How can a small protein cover a hydrophobic patch while still satisfying the polar groups around it? That was the problem posed by this site on a flavin reductase family protein from Streptomyces, where strands bearing valine, leucine, isoleucine and methionine lay beside loops of mixed chemistry.

The target sequence was: MRHFPTGVTVLTTNGPAGPHGMTANAFMSVSLHPPTALAAVHHDTVTHGILRTVSGFTVNILAADQTELALLFARSNPAEDPFRRTPWRPSPVTGNPVLTQSLAVLDCHLRQRVTVADHTLVIGTVTDARVQRPEADPMVFSRRTFQTVTKAPGPG

The starting design was a 66-residue minibinder with two helices: SAQEEFERRMSELEAAYARVARGFAGLVRKLLRDGSLSKKEFAALEASFIELMRIQSQMMELIANH

The predicted pose of the binder on its target:
């Protein structure tokens, strides 16, 4: 599972004001030996600013039935803290925030940041990987899952 | 049919994405292994990243119009 060009994830990390997250689809597994993950974060996001100072991040791979969670973390200025709307806990290994209802989690220690065009690549060693919902299908944009998300009632 | 055309076009974009992604990931692994890239290699890393984002944008546009 090395490339998810249309897969949906929530990138989470510890921000200065507490747990922070952003829905993202620029995720790549770079290597299996050692296990290495990469996410790309646009310079204009709040997440980009936070990621400059953190020691780790978690990639929460979403299940096909998690449209609401994807929308929750996609909002730029949410009316309510998204971490009050979904179960989460700090990783016992890294302390990174883990969305406990996601399909799978890649818990990363940050290894390198590389500026490329208008994005920063955050590259991490996967220190723990867990499948939390082994019978669920992943959420992807290129299939009926994206059409279901776009046809759902809009967020309030 | 419209569904068959969508699936055909999406498959082409996925194949193109996978092809560019292999080269991009190779450059990332080299950077991590060696600690640096040459000027030419870094330009290739940047160009391949831009192409990946362009292909992904095309996939999103195709989904939105279907």
């Amino acid at each position: 599972m090395r490339h998810f060009p249309t897969g949906v994830t929530v990138l989470t990390t510890n921000g200065p004001a507490g747990p922070h997250g952003m829905t993202a689809n620029a995720f790549m597994s770079v290597s299996l030996h050692p296990p290495t993950a990469l996410a790309a974060v646009h310079h204009d996001t709040v997440t980009h600013g936070i990621l400059r100072t953190v020691s780790g991040f978690t990639v929460n791979i979403l299940a096909a039935d998690q449209t609401e969670l994807a929308l929750l973390f996609a909002r730029s200025n949410p009316a309510e803290d998204p971490f009050r709307r979904t179960p989460w806990r700090p990783s016992p290994v890294t302390g990174n925030p883990v969305l406990t209802q996601s399909l799978a989690v890649l818990d990363c220690h940050l290894r390198q940041r590389v500026t490329v065009a208008d994005h920063t690549l955050v590259i991490g060693t996967v220190t723990d990987a867990r499948v939390q919902r082994p019978e669920a299908d992943p959420m992807v944009f290129s299939r009926r899952t994206f059409q279901t998300v776009t046809k759902a009632p809009g967020p309030g | 049919s419209a569904q068959e055309e969508f699936e055909r076009r999406m498959s082409e974009l996925e194949a193109a994405y996978a092809r560019v992604a292999r080269g991009f990931a190779g450059l990332v692994r080299k950077l991590l292994r060696d600690g640096s890239l040459s000027k030419k290699e870094f330009a290739a890393l940047e160009a391949s990243f831009i192409e990946l984002m362009r292909i992904q944008s095309q996939m999103m546009e195709l989904i939105a119009n279907h």

All structures and outcomes here were computed rather than measured, with each effect inferred by comparing predicted interfaces.

At the start, binder F24, V28 and L32 on helix 1 and F42 and F49 on helix 2 covered the target's strands, while binder Y17, Q56, M59, M60 and I63 met its loops. Each round edited the best binder so far, called the reference.

Round 1 combined M10N and Y17Q on helix 1 with F42V and E46K on helix 2, and predicted affinity decreased sharply. In the reference, Y17 had rested on target P5, F42 on target V114, and E46 on target V116, with a hydrogen bond to the backbone of target A117. M10 had no lasting contact. The variant could not be placed reliably, so disruption of these contacts was only a possible explanation.

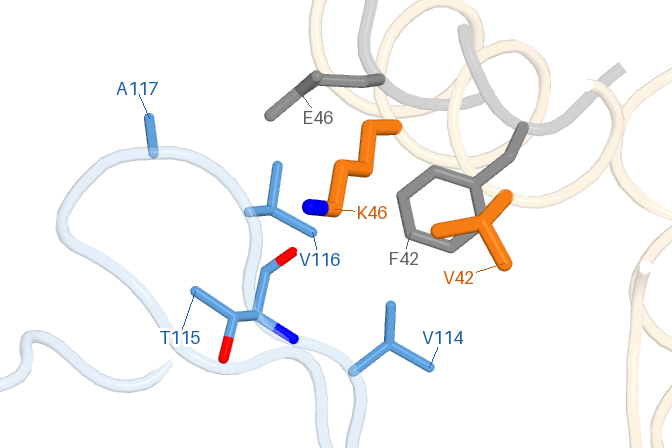
Binder edits E46K and F42V are shown near target V114 to A117, with old side chains gray, new ones orange and target residues blue. Throughout, dashed lines are the polar contacts of just the one model drawn; the text follows the consensus of the predictions, so the two can differ.

Round 2 tried Y17F, A21M, F42E and I63K, with a large predicted loss. The old side chains had touched target P5, H3, V114 and the loop around F141, respectively, and again no dependable binding mode emerged. Burying a charge is costly, so charging hydrophobic positions 42 and 63 may have hurt, though neither edit was isolated.

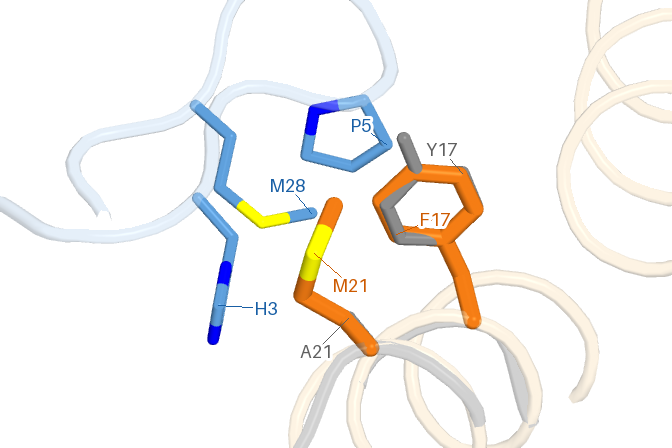
Binder edits A21M and Y17F are overlaid on the earlier pose, near target H3, P5 and M28.

Round 3 made the single edit A25K on helix 1, and the predicted effect was positive. Alanine had hardly reached target M28 and V30. Lysine lay against both and formed hydrogen bonds to target H3 and the backbone of target S29. Its hydrocarbon stem and polar tip probably suited this border between nonpolar side chains and exposed backbone. Although binder A21 lost its contact with target H3, the variant became the reference.

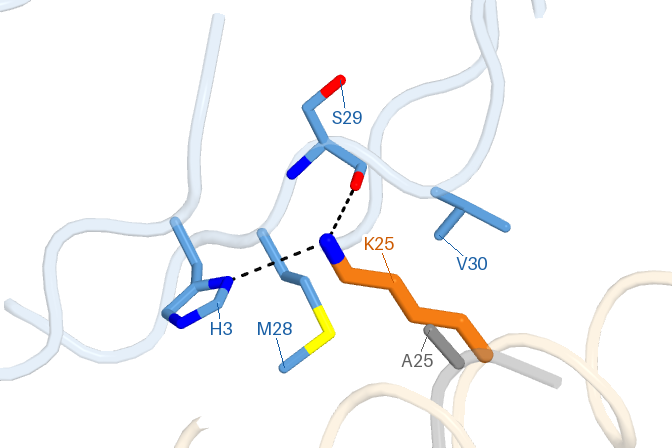
Binder edit A25K is shown with target H3, M28, S29 and V30.

Round 4 introduced F6Y, Y17W, Q56K and M60E, and predicted affinity increased. Position 6 stayed off the interface. W17 kept tyrosine's contact with target P5 and exchanged target H3 for M28. On helix 2, Q56 had bonded to the backbone of target P5 and N25, whereas K56 bonded to both backbone and side chain of N25 and lay against target P5 and A26. E60 retained methionine's contact with target F141, adding a hydrogen bond to target N25 and a salt bridge to target R143. The broader ring and the polar network were both plausible contributors, and all four edits were carried forward.

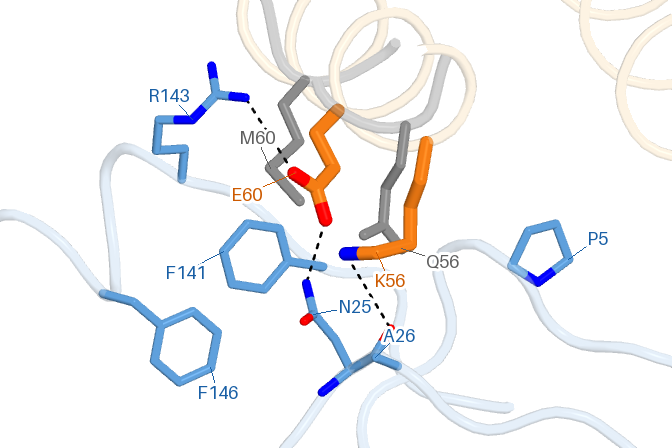
Binder edits Q56K and M60E are shown with target P5, N25, A26, F141 and R143.

Round 5 tested L32F, near the end of helix 1, and gave a predicted loss. Leucine had sat against target I123. Phenylalanine also reached target T36, R111 and T125, but binder L45 lost its contact with target V116. The ring may have gained its new neighbours by disturbing the fit of helix 2.

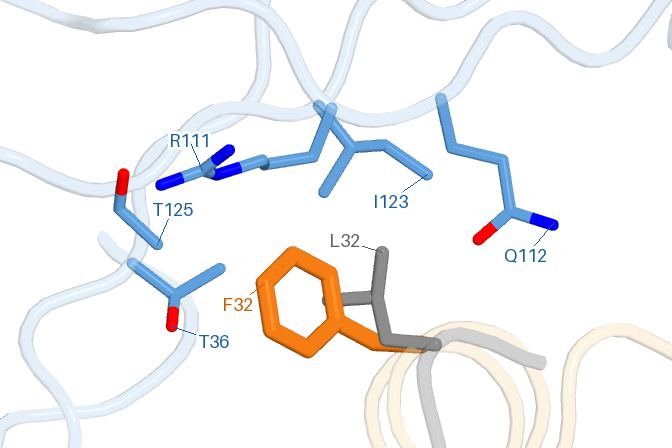
Binder edit L32F is shown among target T36, R111, Q112, I123 and T125.

Round 6 reversed a charge with E5R, leaving predicted affinity about the same. Neither side chain, early in helix 1, made a lasting target contact, which probably explained the indifference. The edit was not kept.

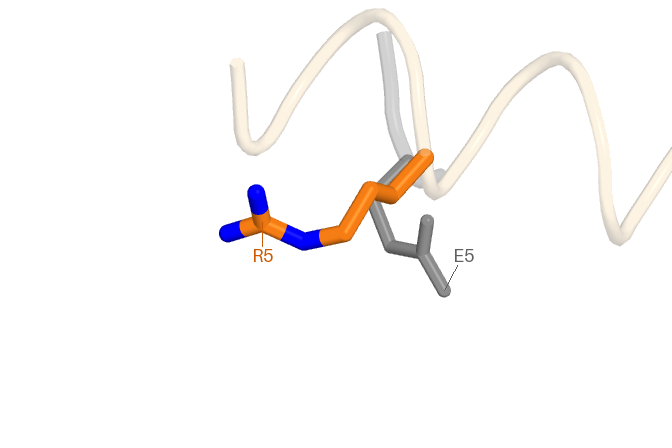
Binder edit E5R is shown with no target residue close enough to draw.

Round 7 joined L32F to S57N, I63F and A64S, and the result was expected to be a weaker binder. F32 repeated its earlier contacts, and N57 lost serine's faint touch on target R143. F63 exchanged target T6 for S142, while S64 lacked the backbone hydrogen bond that alanine had made to target R144. Binder K56 also lost its bond to the backbone of target N25. Since L32F alone had been unfavorable, the other edits could not be judged.

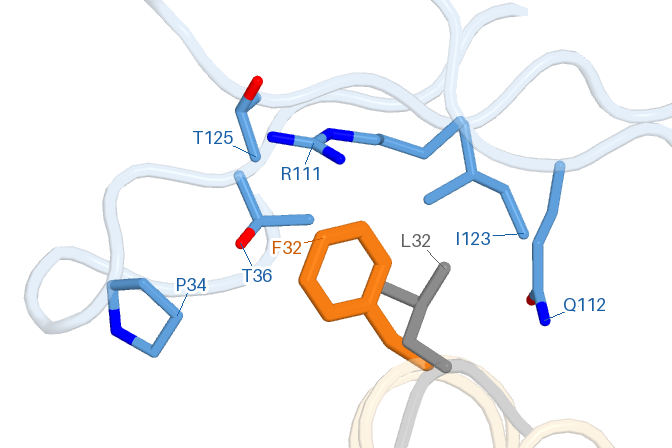
Binder edit L32F is shown with target P34, T36, R111, Q112, I123 and T125.

Round 8 made F42H on helix 2 and produced a predicted gain. Phenylalanine had lain on target V114 and V116. Histidine instead formed a hydrogen bond to the backbone of target T115, and binder L45 gained contact with target V114. A strand can offer backbone partners as well as side chains, and a smaller, polar ring apparently used them while the nearby leucine covered the valines. H42 entered the reference.

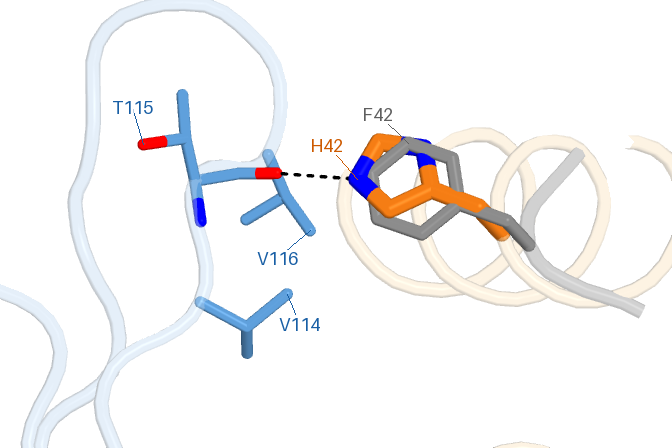
Binder edit F42H is shown beside target V114, T115 and V116.

Round 9 brought E14W, L31Y, K56L and M59V, and the predicted effect was strongly negative. W14 gained contacts with target P5, T6 and F141, and Y31 kept leucine's partners, target Q112 and V114. L56 and V59 both met target F141, giving up lysine's hold on target P5 and N25 and methionine's on target P5 and T6. Binder E60 also lost its bond to target N25. Leaving that asparagine without its polar partners was a plausible cost, though not an isolated one.

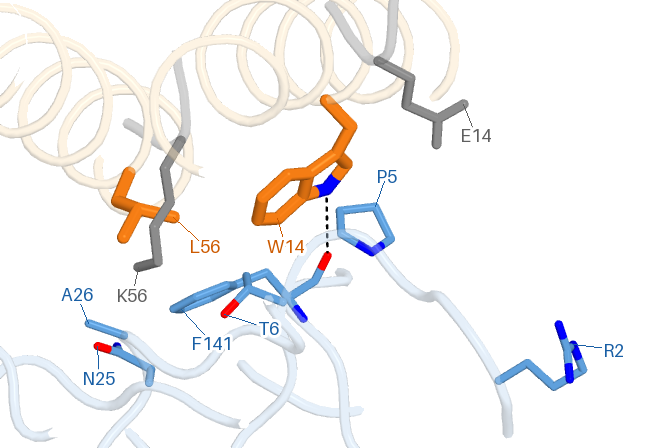
Binder edits K56L and E14W are shown with target P5, T6, N25 and F141.

Round 10 combined K25F, V28M, L31T and E61T, giving what was expected to be a much weaker binder. F25 touched target H3, S29 and L38 but lacked lysine's hydrogen bond. Binder M28 lost contact with target V30, T31 with target V114, and T61 gave up a salt bridge to target R143. The whole binder shifted, which suggested that the reshaped face of helix 1 fitted the strands poorly.

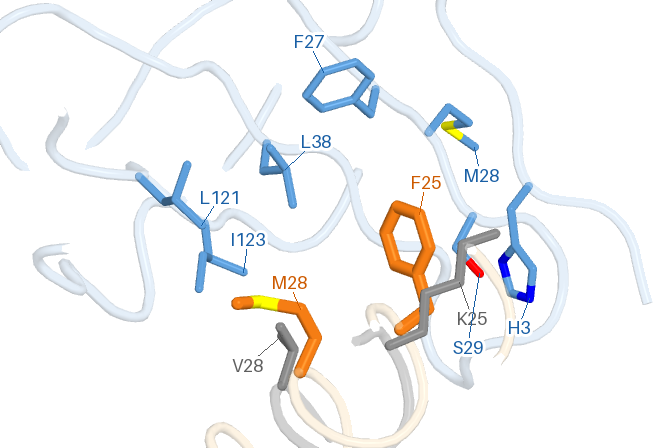
Binder edits K25F and V28M are shown with target H3, M28, S29, L38 and I123.

In round 11, H42F, I50V, K56R and E60K decreased predicted affinity greatly. F42 returned to target V114 without histidine's hydrogen bond, undoing an earlier gain, and the shorter V50 scarcely reached target A117. R56 preserved the bonds to target N25, whereas K60 lost glutamate's. Neighbouring positive charges at binder 56 and 60, near target R143, may have added repulsion.

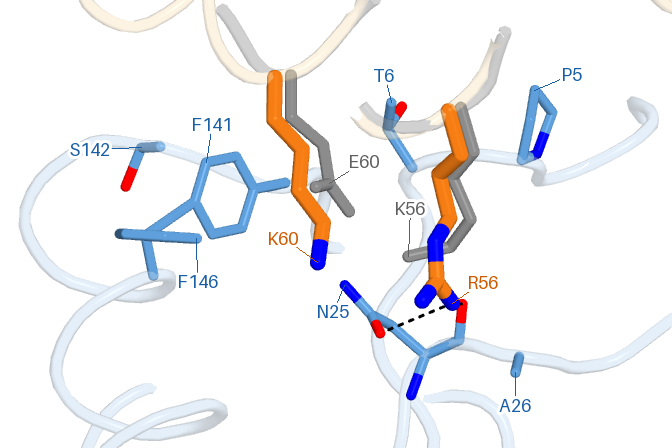
Binder edits K56R and E60K are shown with target P5, N25, F141 and S142.

Round 12 removed a side chain with E60G, and the predicted effect was neutral. Glycine lost the hydrogen bond to target N25 and only grazed target F141, S142 and R143. Glutamate's contacts therefore seemed to contribute little on balance, perhaps because they only just repaid the cost of shedding water. The reference kept E60.

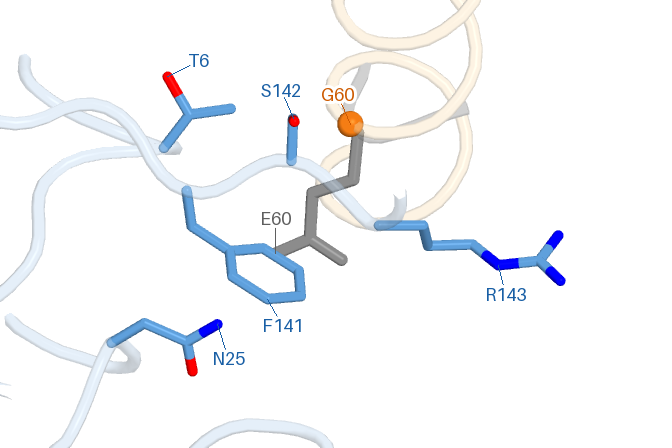
Binder edit E60G is shown with target N25, F141, S142 and R143.

Round 13 placed A64P at the end of helix 2, with no appreciable change in predicted affinity. Like alanine, proline only brushed the target loop around S142. New backbone hydrogen bonds linked binder E60 to target R143 and binder I63 to target S142, but brought no evident benefit, and the edit was dropped.

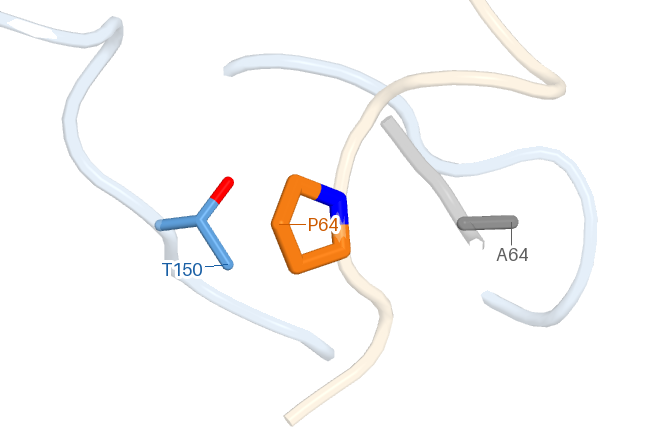
Binder edit A64P is shown near target T150, with the old binder overlaid on the new pose.

Round 14 tried E14N on helix 1, and predicted affinity held steady. Glutamate had no persistent partner, and asparagine merely skimmed target P5, so both seemed peripheral. The reference stayed as it was.

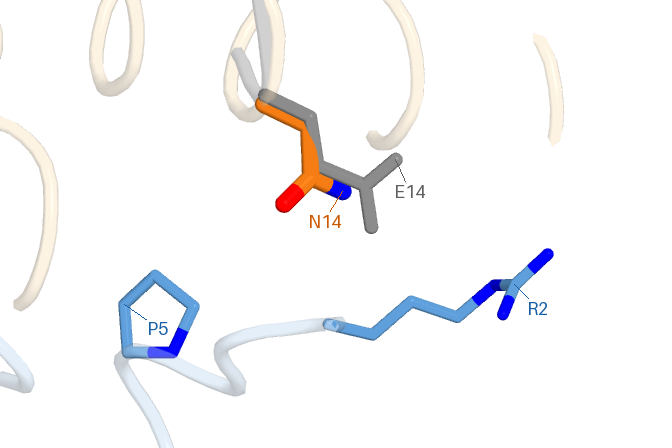
Binder edit E14N is shown near target R2 and P5.

Round 15 combined V28I, L32Y, F49I and I63T, and the predicted loss was large. V28 had contacted target V30, L38 and I123, and L32 target Q112 and I123. F49 had nestled among target A40, V116, H119 and L121, and I63 against target T6, V140 and S142. The variant had no trustworthy placement. Reshaping so much of the hydrophobic face probably spoiled the fit, but no single edit could be blamed.

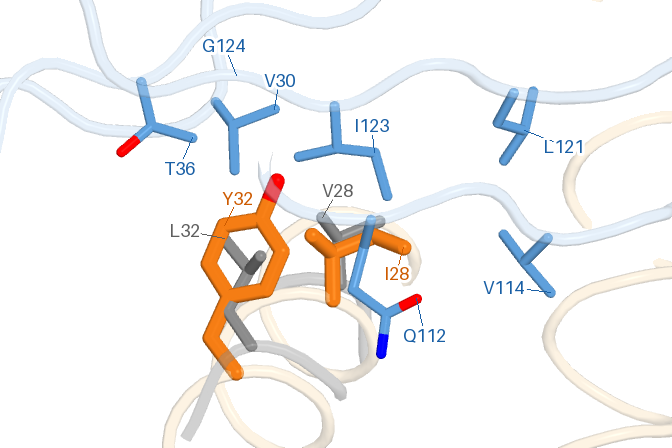
Binder edits L32Y and V28I are overlaid on the earlier pose, near target V30, Q112, L121 and I123.

Round 16 made W17F, K25A, A47S and A64R, and predicted affinity fell steeply. Of tryptophan's partners, target F4, P5 and M28, F17 retained only F4. A25 lost the bond to target S29 and most of the contact with target M28 and V30, while S47 and R64 had no stable partners. Binder K56 and E60 also lost their bonds to the side chain of target N25. Given round 3, removing K25 was a likely contributor.

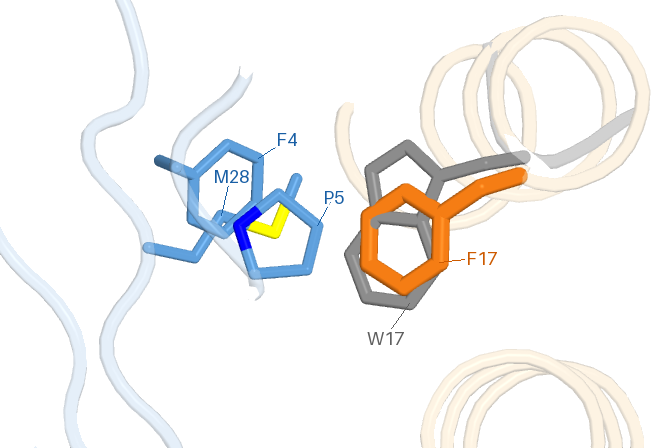
Binder edit W17F is shown with target F4, P5 and M28.

Round 17 tested W17F alone, and predicted affinity was essentially unchanged. Phenylalanine lost target F4 but still covered target P5 and M28, so the smaller ring apparently sufficed. The previous loss thus seemed to require the accompanying edits. W17 stayed in the reference.

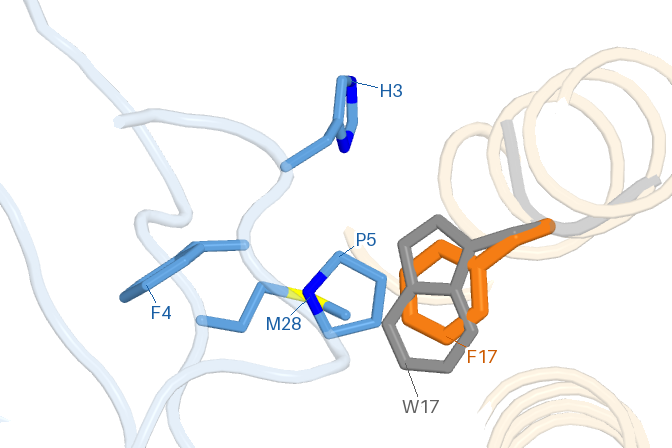
Binder edit W17F is shown with target H3, F4, P5 and M28.

Round 18 made R29N on helix 1, with neither a predicted gain nor a loss. Arginine had bonded to the backbone of target V30 in the starting design, but in the reference it made only glancing contact with target V30 and S31. Asparagine did the same and was not adopted.

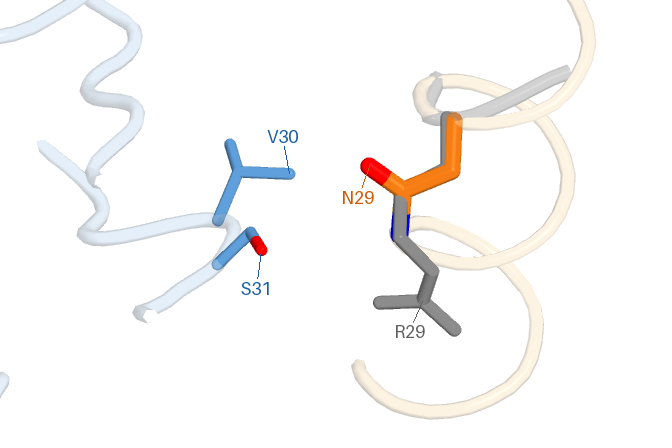
Binder edit R29N is shown beside target V30 and S31.

The best design was therefore the reference from round 8, carrying F6Y, Y17W, A25K, F42H, Q56K and M60E. Its interface was modelled with confidence, and it was expected to be a much stronger binder than the starting design.

Its sequence was: SAQEEYERRMSELEAAWARVARGFKGLVRKLLRDGSLSKKEHAALEASFIELMRIKSQMEELIANH

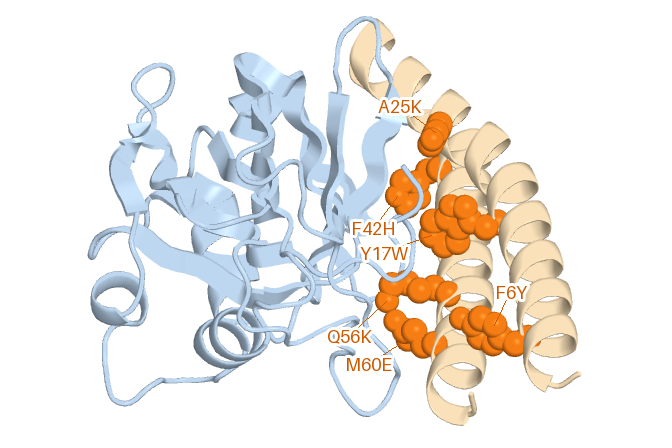
The final complex is shown with the target pale blue, the binder pale orange and side chains that differ from the start as orange spheres.

Overall, the predictions favored a hydrophobic core of binder F24, V28, L31, L32, L45 and F49 over the target's strands, with M59 and I63 on its loops, although most of these were never edited alone. Around that core, the best-supported preferences were for side chains that reached target backbone: lysine at 25 for target S29 and histidine at 42 for target T115. Position 17 accepted either tryptophan or phenylalanine against target P5. A long hydrogen-bond donor at 56, facing target N25, was supported only by combined edits. Positions 5, 14, 29, 60 and 64 tolerated the single edits tried.

The predictions disfavored phenylalanine at 32, along with combinations that put charges at 42 and 63, reshaped several core residues, or removed the polar tips at 25 or 56. What they favored was a closely fitted hydrophobic centre, bordered by side chains able to hydrogen-bond to the target's exposed backbone.